# A nanobody against a bacterial PIN domain protein

Let's begin with the surface our nanobody covers on its target, a bacterial PIN domain-containing protein. It spans two helix ends, the loops that follow them, and the start of the first strand, mixing charged side chains with exposed backbone.

Here is the target: MTRYVVDAGVVLRLAAEGVVVGGDDELLAPTLVRSQTLSLLHEAVQRGDLTAGEGRERLTAVNAVLQRTRLLGDAVLRRTAWDLATRLGWASTYDAEYLALTRLQGDAFVTLDPELARRAADEVTTAPYEALG

And here is the starting nanobody: QVQLQESGGGLVQAGGSLRLSCAASGSVSSLNNVGWYRQAPGKQRELVAHSLSSGKLIYADSVKGRFTISRDNAKNTVYLQMNSLKPEDTAVYYCNANRRGASGERVQYWGQGTQVTVSS

Co-folded model of the target and the binder:
């Protein structure tokens, strides 16, 4: 069993492509991912990348991915994310939550952002999106 | 503390093979994930392969079918067998590993790198 920590972009892509993660693998994310995926999807509709109808269909698919994702947000995660963001000099803790969860409970972190993947590799094992298929 | 030392790099003709080794020393009990990254001049460091503690093997698309990662836990050594080498594989190759520290977090360790040069 491989535990993958996935960020909002990965959740959105899994939803868009209808990818079902393999039976021996588990998806993890901070509870923050719920708010991030909702906002990013709505922003995509507002930009015209999706119609309103496509956005609603995609939201249903995103919710299905999240139902299969173990969401965590306990005090240990929050403290670890705070300390990690401080050590790295990051103003925001959002990316640090994903890295902290990976350090604590994950096997690898998956992101579609190549700069985040590069920076994350100093702190956690990373994997490409294709590892999820 | 864990120290990683790569070896086996060098100059090889296109189509040739090399085997990289990475010896781990220090506090090496229960290394978890191990892997290889590479960095070509003027480019960002990129993943080549991981061997996860779960047993899963992960490869970059550019090396699938040509490179094989393996590990010998008794010797605390990680290998990268590189076959059918291309000039595009020219890079410094870095060994990577992690293990859980006293805090319960997985901590990453990096080697110094070994140069691989593939001539056309």

Numbering runs sequentially along each chain, without an antibody scheme. Every structure and binding outcome here is predicted by computation, and none is measured.

At the outset, the nanobody's CDR3 lies across target residues R103 to D107 and A121 to T125. CDR1 meets the target's D107 and T125, CDR2 reaches its first strand and tail, and the framework touches its R118, A121 and D122. We compare each mutant with the parent sequence, meaning the best design so far.

## R106->P

We first assess R106->P, in CDR3, and it is predicted to bind far less strongly than the parent sequence. Arginine makes a salt bridge with target D107 and a main-chain hydrogen bond with target R103. Proline, with neither charge nor amide hydrogen, only rests against R103, and the neighbouring binder E105 loses its salt bridge too. Those losses probably explain the drop.

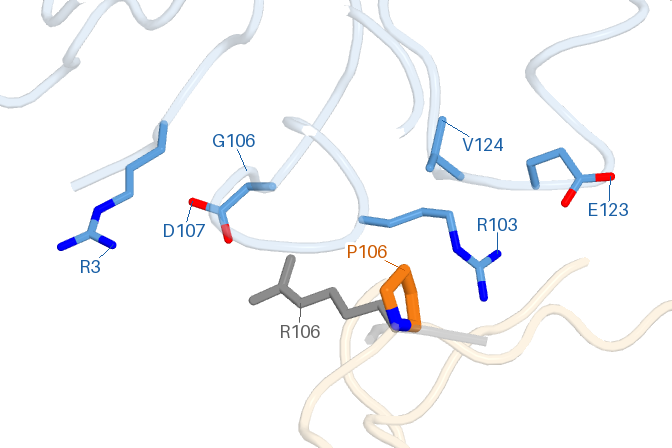
R106->P near target R103, G106 and D107, with the old side chain gray, the new one orange and target residues blue. These views use one predicted model apiece and draw its polar contacts as dashes; the description keeps to bonds found in a majority of the models.

## L52->A + G104->H

The modelled interaction of L52->A + G104->H loses a great deal of strength. In the parent sequence, L52 in CDR2 grazes target T2 and T125, while G104 in CDR3 grazes target R103 and L104. The mutant cannot be placed reliably on the target, and this pair alone cannot tell us which mutation is responsible.

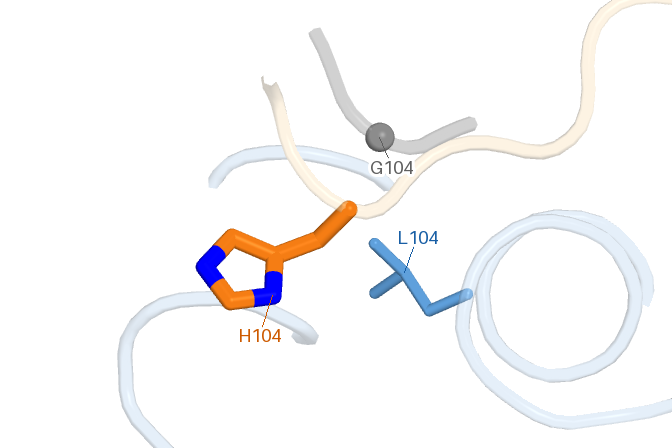
G104->H beside target L104.

## H50->S + I58->W

For H50->S + I58->W, both in CDR2, predicted affinity is much lower. H50 lies against target T125 and hydrogen-bonds to the T126 backbone, while I58 covers target P128 and A131. The mutant has no dependable binding position. Serine may be too short or tryptophan too bulky, but we cannot separate them.

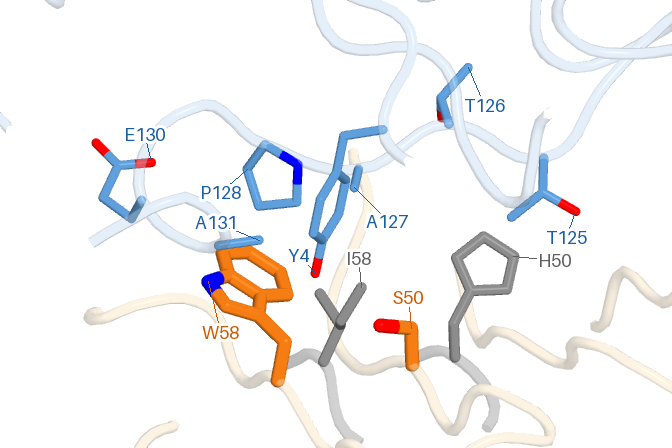
H50->S + I58->W with target T125, T126, P128 and A131.

## H50->Q

Now we assess H50->Q, which is predicted to bind more strongly than the parent sequence. Glutamine keeps the hydrogen bond to the target's T126 backbone but gives up the packing against T125. Elsewhere, some contacts lapse, including an unfavorable approach between binder D61 and target E130. That relief, or a more flexible hydrogen-bonding side chain, may help. We carry H50->Q forward.

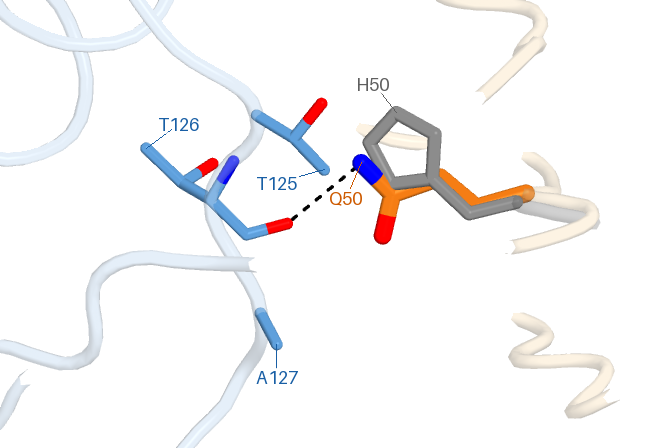
H50->Q beside target T125, T126 and A127.

## E105->L

With E105->L, in CDR3, the computed interaction weakens sharply. Glutamate forms a salt bridge with target R103, whereas leucine leans on target R103 and L104. Binder Q108 and W110 also lose some packing. Apparently, nonpolar contact does not repay the loss of the charge pair.

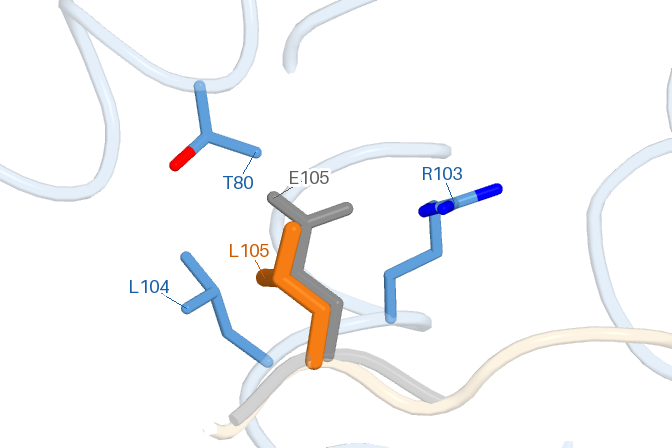
E105->L with target T80, R103 and L104.

## G104->A

The expected affinity of G104->A is lower than that of the parent sequence. Alanine, like glycine, only skims target R103, but binder Q108 loses its hydrogen bonds to the backbone of target A121 and V124. Perhaps glycine permits a CDR3 shape that even a methyl group disturbs.

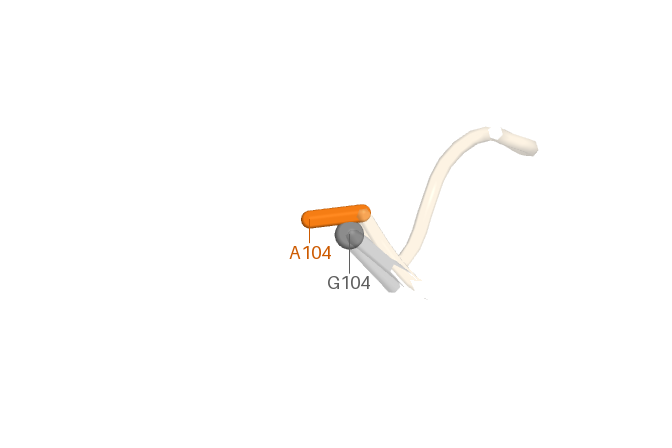
G104->A, with no target residue close enough to be drawn.

## G104->T

When we assess G104->T, it is predicted to bind far less strongly. Threonine just brushes target R103 and L104, while binder R100 and Q108 lose hydrogen bonds to the backbone of target L104 and A121, respectively. A branched side chain restricts the main chain further, which fits the idea that this loop needs glycine's freedom.

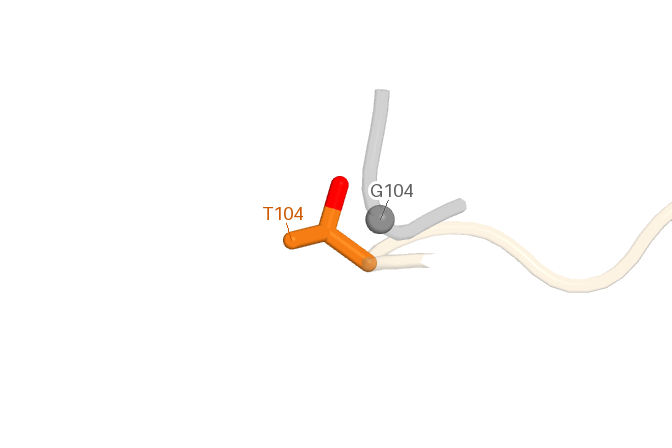
G104->T, with no target residue near enough to show.

## R106->Q

The modelled interaction of R106->Q keeps about the strength of the parent sequence. Glutamine retains the main-chain bond with target R103 and hydrogen-bonds to the target backbone at T102, G106, D107 and T125. However, the salt bridge to D107 disappears, as does binder E105's to R103. Gains and losses seem to cancel, and R106 stays.

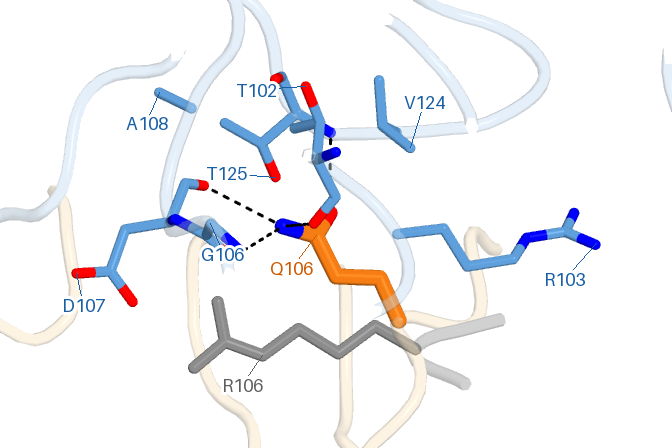
R106->Q among target T102, R103, G106, D107 and T125.

## S54->R

Predicted affinity for S54->R, in CDR2, is much lower. Serine sits against target T2 and hydrogen-bonds to it. Arginine instead engages target M1, and binder W110 loses its packing against target A121. A small polar residue on the strand plausibly serves better than a long one reaching for the chain's end.

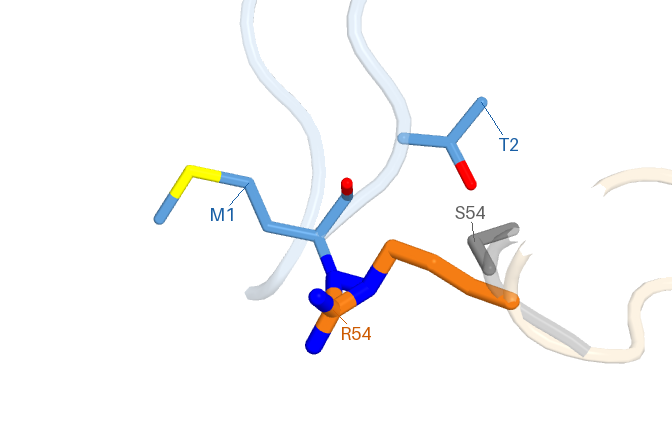
S54->R beside target M1 and T2.

## R99->Q + R106->K

We assess R99->Q + R106->K, both in CDR3, and the mutant is predicted to bind more strongly. Position 99 has no lasting target contact before or after. Lysine preserves arginine's salt bridge to target D107 and its bonds to the backbone of target R103 and G106. Meanwhile, binder E105 gains packing against target L104, and binder W110 a hydrogen bond to the target's A121 backbone. The loop may settle better, though we can credit neither mutation alone. Both join the parent sequence.

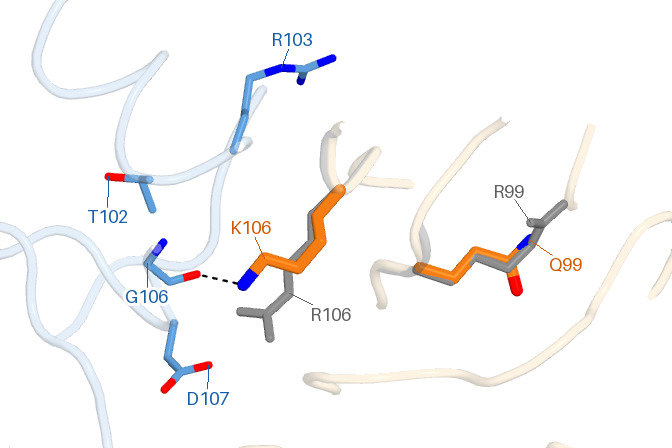
R99->Q + R106->K with target T102, R103, G106 and D107.

## L52->A

With L52->A alone, the computed interaction loses much of its strength. Leucine makes only glancing contact with target T2 and T125, yet with alanine no reliable complex emerges. Such light contacts don't explain the result. Leucine may instead support the shape of CDR2.

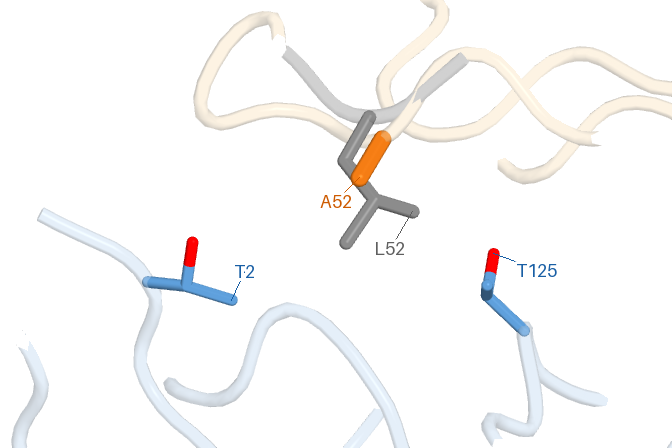
L52->A, laid onto the parent sequence's pose, near target T2 and T125.

## L52->F

The predicted affinity of L52->F is lower than that of the parent sequence. Phenylalanine makes fuller contact than leucine, pressing against target T2, D107, A108 and T125. But binder N33, R45 and Q50 lose hydrogen bonds to target T125, R118 and T126, respectively. The ring may gain its packing by displacing more useful polar contacts.

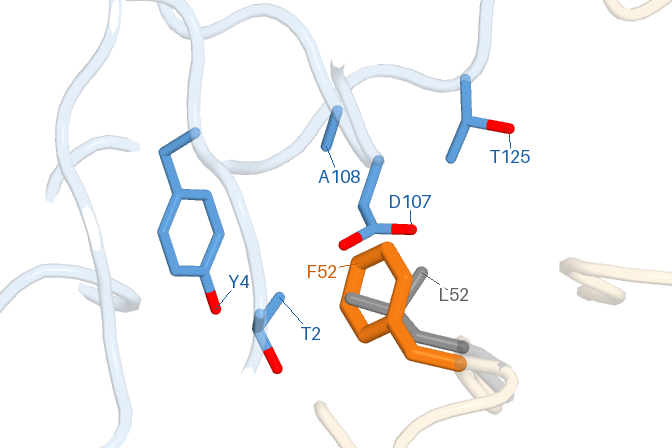
L52->F among target T2, Y4, D107, A108 and T125.

## N33->T + N98->E

Assessed together, N33->T + N98->E are predicted to make the nanobody bind less strongly. In CDR1, N33 hydrogen-bonds to target T125 and the D107 backbone, whereas threonine scarcely reaches T125. In CDR3, glutamate keeps N98's hydrogen bond to T125. The nanobody shifts, and its Y37 and Q44 lose their target contacts. Losing N33's bonds may matter, but so may the added charge.

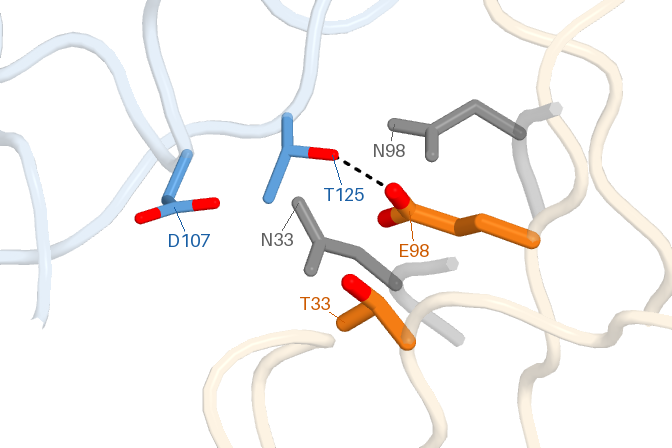
N33->T + N98->E beside target D107 and T125.

## Q108->R

The modelled interaction of Q108->R, in CDR3, gains strength over the parent sequence. Arginine keeps glutamine's hydrogen bonds to the backbone of target A121 and V124 and adds one to target T125. Binder K106 also reaches the target's T102 backbone, though some hydrogen bonds elsewhere disappear. A long, positive donor probably suits this acidic helix end, even without a salt bridge. We keep Q108->R.

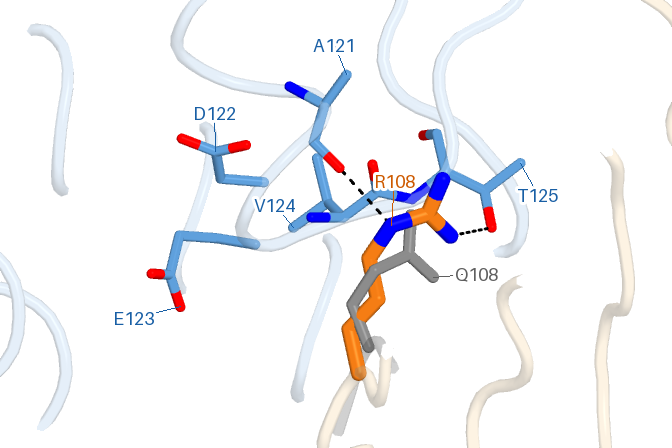
Q108->R along target residues A121 to T125.

## R108->D

For R108->D, expected affinity is far lower. Arginine's hydrogen bonds vanish, and aspartate hardly meets target D122 through T125. It is short, cannot donate to backbone carbonyls, and brings negative charge near target D122 and E123, all of which likely count against it.

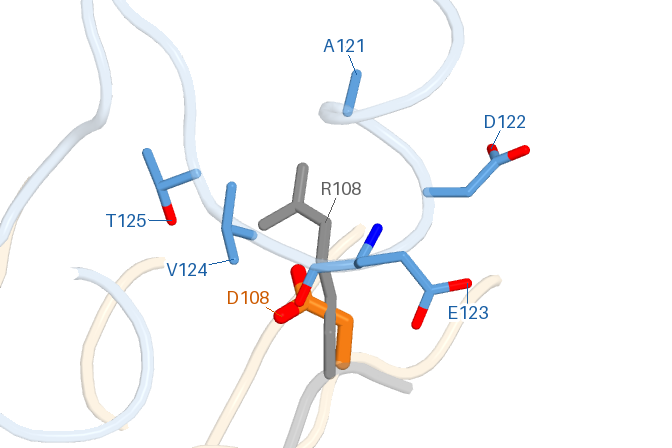
R108->D along target residues A121 to T125.

## V107->I

We assess V107->I, in CDR3, and it is predicted to bind about as strongly as the parent sequence. Either side chain only grazes target R103, so the extra carbon seems to have little to do. Binder K56 gains packing against target Y4 without evident benefit, and V107 stays.

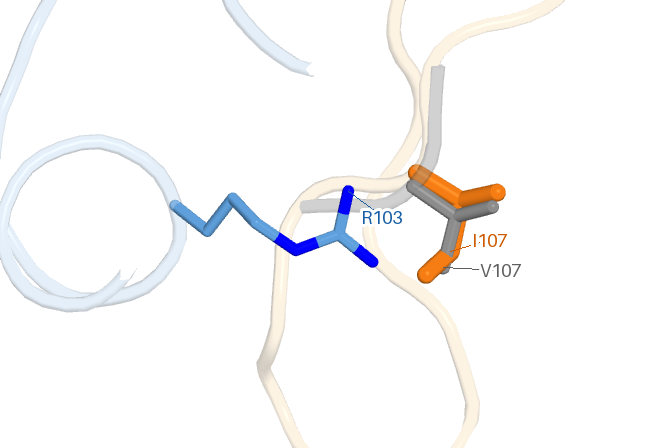
V107->I near target R103.

## N33->K

With N33->K, the computed interaction weakens greatly. Asparagine links target T125 with the D107 backbone, while the lysine mutant has no trustworthy placement. We might imagine lysine pairing with D107, but this spot seems to suit a compact amide that can both donate and accept hydrogen bonds.

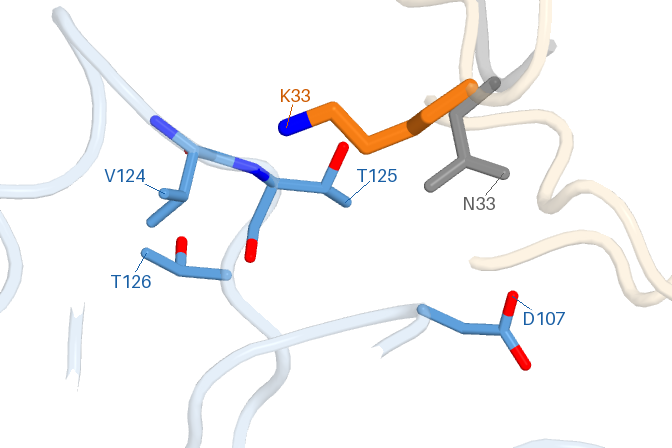
N33->K, laid onto the parent sequence's pose, near target D107, V124, T125 and T126.

## H50->Q + R99->Q + R106->K + Q108->R

These mutations together give our best design, predicted to bind far more strongly than the starting nanobody, with a confidently modelled interface.

Here is its sequence: QVQLQESGGGLVQAGGSLRLSCAASGSVSSLNNVGWYRQAPGKQRELVAQSLSSGKLIYADSVKGRFTISRDNAKNTVYLQMNSLKPEDTAVYYCNANQRGASGEKVRYWGQGTQVTVSS

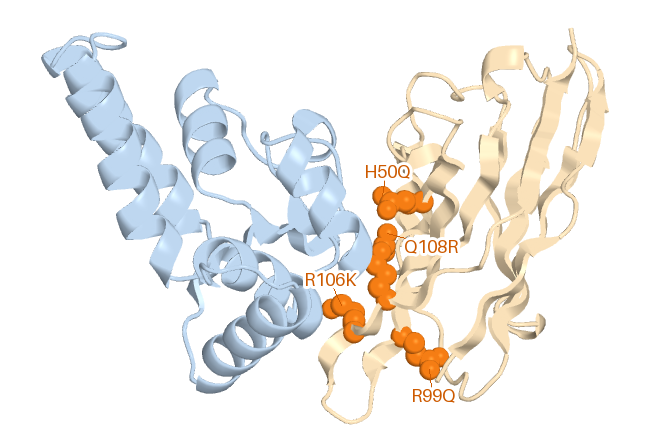
The whole final complex, with the target pale blue, the binder pale orange and the side chains that differ from the start as orange spheres.

So what does this target want? The predictions favor hydrogen bonds to its exposed backbone and to its T125. On the binder, that means amides at N33, Q50 and N98, and a long donor, arginine, at 108. Binder position 106 accepts lysine, arginine or glutamine, each keeping the main-chain bond to target R103, while binder E105 supplies that residue's charge partner. Around these, the binder's Y37, Q44, R45 and W110 cover the target helix bearing R118 to D122, and its S54, K56 and I58 meet the first strand and tail.

The predictions also favor keeping the binder's L52 and G104, although they hardly touch the target. What they discourage in the binder is proline at 106, aspartate at 108, leucine at 105, and long positive side chains at 33 or 54. On this surface, they favor preserving the polar network over adding packing at its expense.